Biochemist: The site on this Nudix hydrolase domain-containing protein from Bacteroidota mixes aromatic rings, charged side chains and backbone polar groups across strands and loops. How can a binder cover the greasy parts while compensating the polar ones for the water they lose?

The target is: MNFCSNCGSDALKWEIPLGDNRPRYQCSNCGTIFYQNPKIVVGCLALWEGKVLLCKRGIEPRKGLWNLPAGYLENGETVESGALRELWEEAGAKLKLWHQHTLYSLTHVNQVYIHFIGDLIEGKHHAGEETLDSQLFAPEDIPWSSIAFTSTEFAIRRYLESDTTPDTPIVHLGEYIPK

The starting design, a 94-residue minibinder, is: GELESYLEWYEENFGMDDLFGRLVDRIESGKNITEEDFKEKALEQVEDFADEFVSLVKSKDPSADEDELKEEAEERIEEEIEENIEDIYENMPV

Predicted complex (target, then binder):
């Protein structure tokens, strides 16, 4: 940050404000304090006849690897509505929602992933503009070595390893552990 | 030394992970960026992050030597970026 977005001054300092617990940018001219918080990514584990819907990424990072349809939560959305929107955008698909499935922290990149789980309506899907391919995978066919993110692997594995049903709204908590 | 103590204090209270998260936020703009371009942009941030470190230390100890702090911080931040760049890039958001 080189300039205050409130007043245009370059008199910024990086210090712990009075009564705060972390350094923030503060404008010395107008007194504005700039907060920077984690972003929320919302997505769906969509199921059809025991298969998991995955989308092959068409953009970097990890272009060509498989992911659950997901993206940033937008202002004015509930986490559920954001997840359903991303499913539609990336896979042309709709979900009969069961419940939230996972909450996954990526503290090293300031992100929180929330995946919902449910039934893919009518088994319909197609690749969106940023998706190279969309495919339903039986559990034995899941391309583990080509899964884009640890949050996606976590969500799928917790589903396969547990008795998750529409009536068992258990949220699995996870986090990325750096090597 | 005195400089080493400030770096230890920073790491104990805020950590290099906080710096990496802020790095991603600065570079990530929804763009289709390669690892090479991401690394280049990350290294361009080294001086700015060092200036942040100096500003924070000076708020606690106004007598600290700014030039010495900045030089050491730049070296440390560059090393941390180089050592962790692949892991940071590969775990960037969607």

Structural biologist: Every structure and effect on binding discussed here is a computational prediction, not a laboratory measurement.

Biochemist: What does D18F do? The binder's aspartate in helix 2 forms a salt bridge with target R22.

Structural biologist: It brings a predicted gain and becomes the running best. F18 packs against target W14, R22 and P23. Covering the indole, the proline ring and the arginine probably repays more than a salt bridge that competes with water.

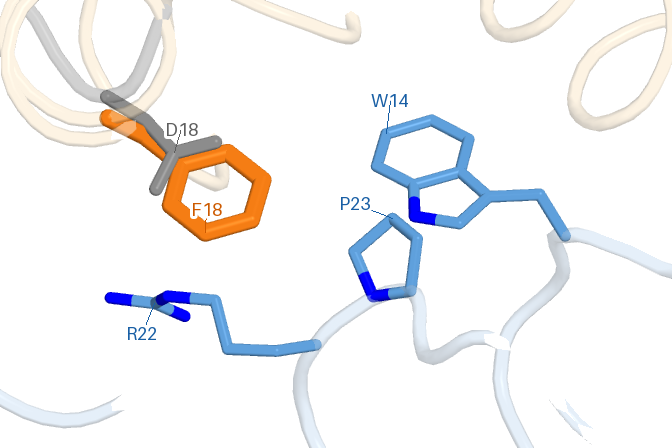
D18F beside target W14, R22 and P23, with the old side chain gray, the new one orange and target residues blue. Throughout, dashed lines are the polar contacts of just the one model drawn; the text counts only contacts that most of the models share.

Biochemist: In the same helix, F20 rests against target H108. What about F20D?

Structural biologist: That is a predicted loss, so F20 stays. The aspartate hardly reaches H108, and binder D17 loses its contacts with target T107 and H108. New contacts with target Y25 and E15 do not compensate. The ring may help seat this stretch of helix against the target loop.

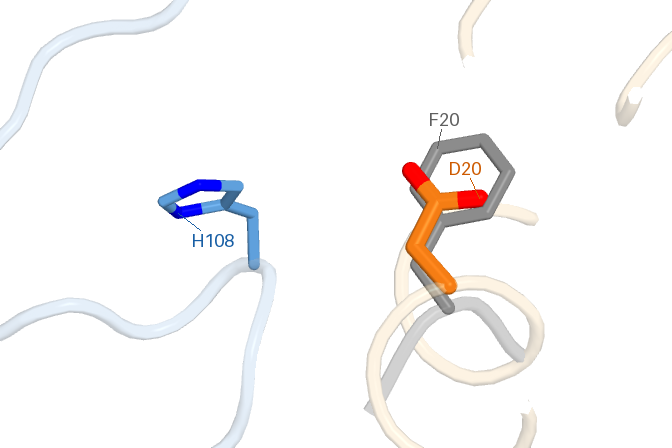
F20D with target H108.

Biochemist: And F14E? This phenylalanine in helix 1 lies against target I16, R22 and P23.

Structural biologist: The variant shows a predicted loss. E14 keeps only P23, while binder F18 loses target R22 and binder D17 loses target T107. Despite the nearby arginine, this patch seems to prefer a broad nonpolar surface to a carboxylate.

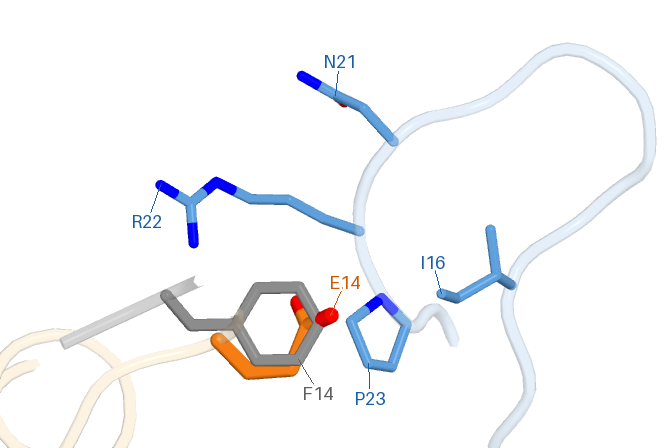
F14E among target I16, N21, R22 and P23.

Biochemist: Binder R26, in helix 2, only grazes target Y25. How does R26L fare?

Structural biologist: It comes out as a predicted loss. Leucine finds no lasting partner. Binder G21 gains a backbone hydrogen bond with target H108, while binder P93 leaves target V41. These shifts do not clearly explain the result.

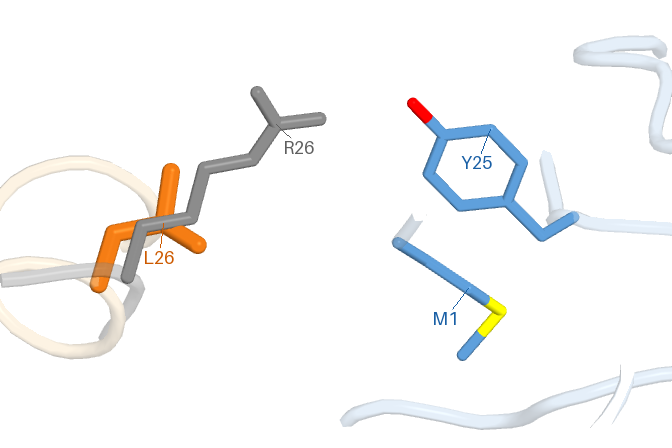
R26L with target M1 and Y25.

Biochemist: The binder's C-terminal V94 lightly brushes target R57, I59, E60, P61, A70 and G71. What happens with V94W?

Structural biologist: Predicted binding is about unchanged, and valine stays. Tryptophan settles against target P61 alone, so its extra surface apparently finds little use.

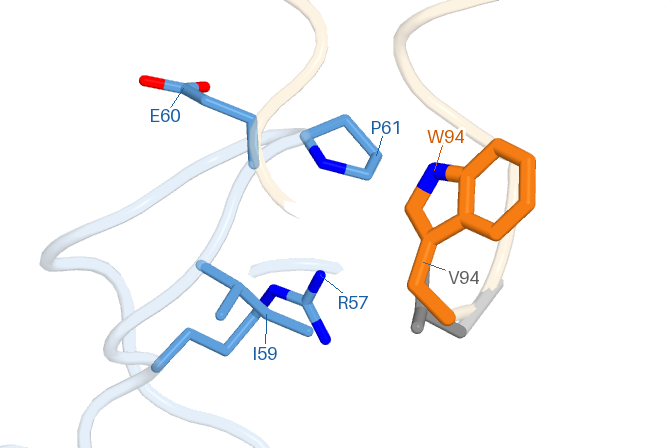
V94W near target R57, I59, E60 and P61.

Biochemist: What of N32D? This binder loop asparagine contacts target I59 and hydrogen-bonds to the backbone of target E60.

Structural biologist: The prediction is essentially level, so N32 remains. Aspartate preserves both interactions, plausibly because it has a similar shape and can also accept a hydrogen bond.

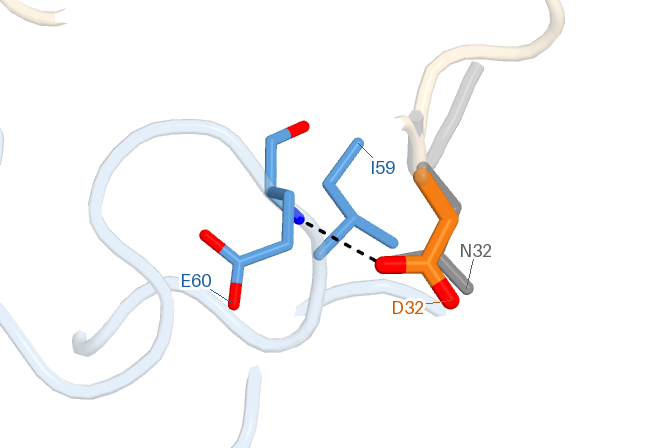
N32D with target I59 and E60.

Biochemist: Back at binder F20, which leans on target H108, what does F20R give?

Structural biologist: A predicted loss, leaving the running best as it is. Arginine still packs against H108, and binder L56 gains a backbone hydrogen bond with target W14, so the contacts alone do not account for it. Since both charges fare worse here, I infer that a neutral, rigid ring suits the histidine better.

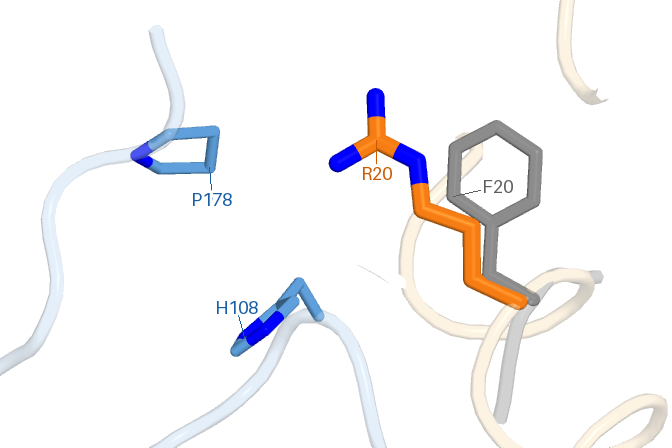
F20R with target H108 and P178.

Biochemist: Consider F49L+P93H. F49, in helix 3, has no stable target contact, and P93, in the binder's tail, sits against target V41, Q111 and Y113.

Structural biologist: Together they yield a predicted gain, and both enter the running best. L49 still has no stable partner. H93 packs against target V41, A70 and Y113, hydrogen-bonds to Y113, and makes backbone hydrogen bonds to target Y72 and Q111. Binder G21 gains a backbone bond to target N110, while binder E28 loses its salt bridge with target K39. Replacing proline frees a backbone NH and may let the tail fit better, but neither substitution can be credited separately.

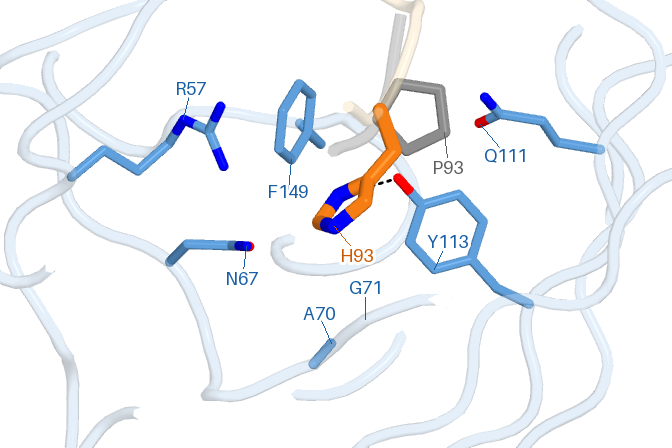
P93H among target R57, N67, A70, G71, Q111, Y113 and F149.

Biochemist: At the end of helix 4, M92 skims target P61, V109, Q111 and F149. How does M92L compare?

Structural biologist: It is about neutral in the prediction and is not kept. Leucine skims the same residues, and binder N91 picks up target L106. Such loose contact probably discriminates little between similarly sized nonpolar side chains.

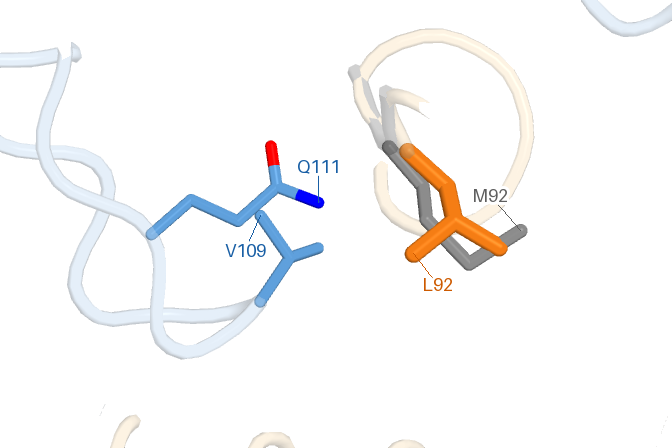
M92L with target V109 and Q111.

Biochemist: What about H93G? That histidine now engages target V41, A70, Y72, Q111 and Y113.

Structural biologist: A predicted gain follows, so the running best carries D18F+F49L+P93G relative to the start. G93 makes just a backbone hydrogen bond to target Y113, but its neighbors do more. The backbone of binder M92 bonds to target Q111, and binder V94 packs against target V41 while its backbone bonds to target R57. Glycine probably gives the tail room and flexibility to place these groups. That fits the improvement from proline to histidine to glycine, although the earlier step also includes F49L.

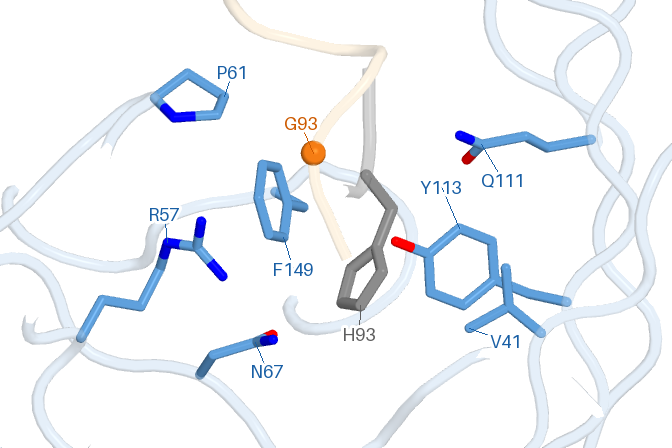
H93G among target V41, R57, P61, N67, Q111, Y113 and F149.

Biochemist: In helix 4, D87 touches and hydrogen-bonds to target Y176, while I88 just reaches target H108 and V109. What does D87I+I88P do?

Structural biologist: The predicted loss is large, and neither is kept. I87 makes only glancing contact with target H108, P178 and K179, as does P88 with target V109. Binder N91 gains V109, but binder D17 loses target T107 and binder F18 loses target R22. Isoleucine cannot replace the side-chain hydrogen bond, and proline may distort the helix. Either or both could be responsible.

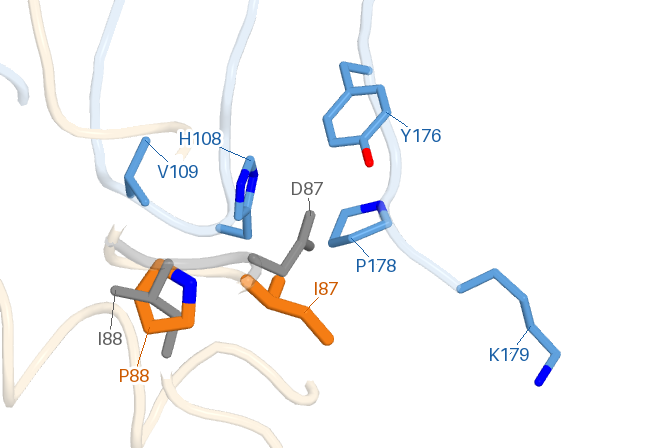
D87I+I88P with target H108, V109, Y176, P178 and K179.

Biochemist: And D17H+N91L? D17, in helix 2, contacts target T107 and H108, hydrogen-bonding to the threonine. N91, in helix 4, lies against target L106, H108 and Y176.

Structural biologist: This pair is dropped after a large predicted loss. H17 has no persistent contact, and binder F18 comes away from target W14, R22 and P23. L91 keeps the old partners and adds target V109. I suspect that losing the aspartate unseats helix 2, though the variant does not isolate that substitution.

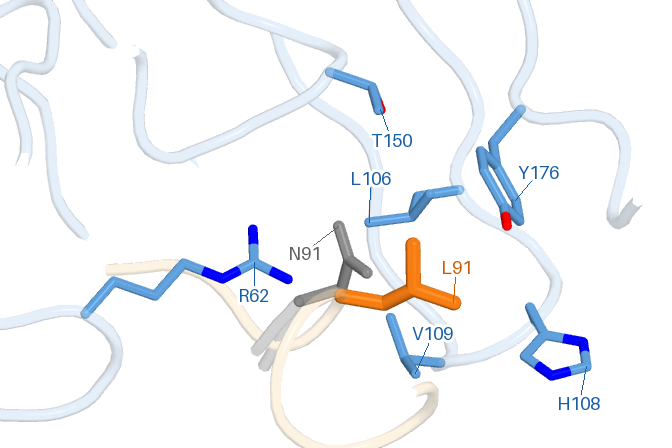
N91L among target R62, L106, H108, V109, T150 and Y176.

Biochemist: Take E52F+Y89M. E52, in helix 3, packs against target W14 and Y25 and hydrogen-bonds to the tyrosine. Y89, in helix 4, rests on target P61.

Structural biologist: The result is a large predicted loss, and the running best stands. The variant cannot be placed reliably on the target, so its contacts are unknown. Phenylalanine cannot supply glutamate's hydrogen bond, and methionine has no ring to lay against proline, but these are only possible causes.

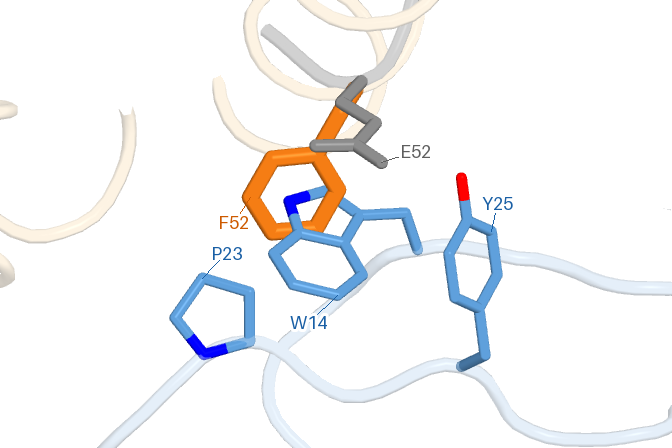
E52F, with the variant overlaid on the earlier design's pose, beside target W14, P23 and Y25.

Biochemist: Binder N13, in helix 1, has only marginal contact with target R22. What comes of N13E?

Structural biologist: Predicted binding holds roughly steady, and N13 stays. Glutamate remains just as marginal and forms no salt bridge. An opposite charge nearby is apparently not enough.

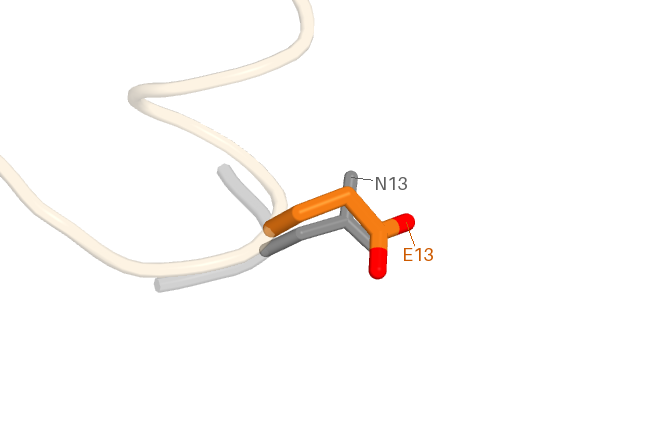
N13E, with no target residue close enough to be drawn.

Biochemist: Binder V94 now packs against target V41, G71 and Y72, with its backbone bonded to target R57. How about V94T?

Structural biologist: There is little predicted change, so valine remains. Threonine keeps target V41 and Y72, and its backbone bonds to target N67 instead. Its similar branched shape may preserve the packing. Tryptophan is also neutral in the earlier tail, which suggests a tolerant position.

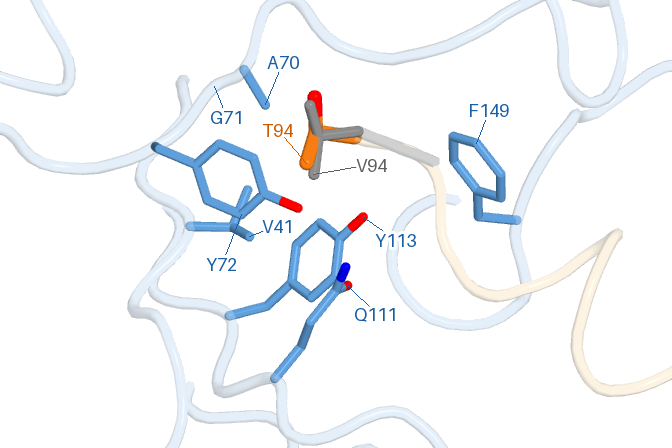
V94T among target V41, A70, G71, Y72, Q111, Y113 and F149.

Biochemist: The binder's own R22, in helix 2, lies against target W14. What does R22Y do?

Structural biologist: It produces a large predicted loss and is not adopted. Tyrosine keeps target W14 and adds target Q36, but binder D17 loses target T107 and binder F20 loses target H108. Accommodating a rigid ring in place of flexible arginine may shift the helix off that loop.

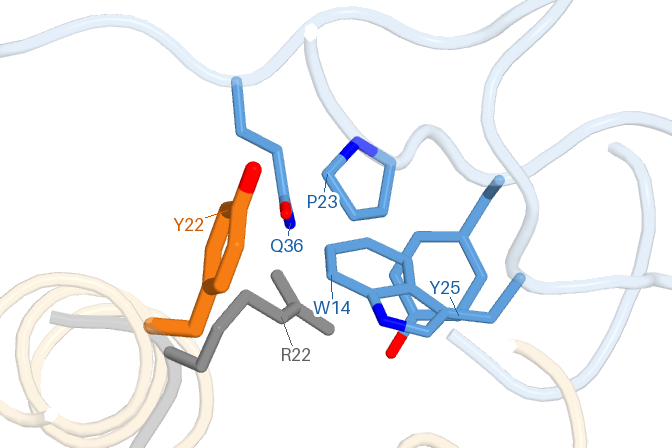
Binder R22Y with target W14, P23, Y25 and Q36.

Biochemist: Which design is best overall?

Structural biologist: The one carrying D18F+F49L+P93G, which shows a large predicted gain over the start and a confidently modelled interface.

Its sequence is: GELESYLEWYEENFGMDFLFGRLVDRIESGKNITEEDFKEKALEQVEDLADEFVSLVKSKDPSADEDELKEEAEERIEEEIEENIEDIYENMGV

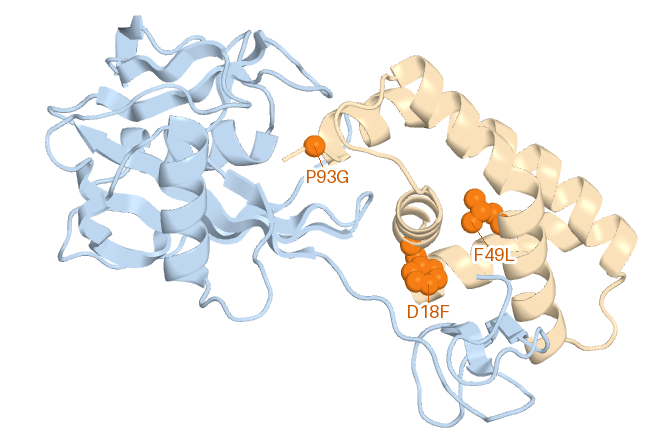
The whole final complex, with the target pale blue, the binder pale orange and the side chains that differ from the start as orange spheres.

Biochemist: So what does this target want from a binder?

Structural biologist: The predictions favor aromatic rings at binder positions 14 and 18, covering target W14, I16, R22 and P23, and at position 20, against target H108. They favor arginine over tyrosine at binder position 22, beside target W14. In the tail they favor glycine at 93, with the surrounding backbone bonding to target Q111, Y113 and R57.

They also support keeping the carboxylates of binder D17, E52 and D87, which hydrogen-bond to target T107, Y25 and Y176 respectively, though that evidence comes from paired substitutions. Binder positions 13, 32, 92 and 94 tolerate the substitutions tried, while R26 is preferred to leucine for unclear reasons.

The predictions argue against charged replacements for the interface phenylalanines, probably against proline within helix 4, and against adding a local contact at the cost of helix 2's hold on target T107 and H108.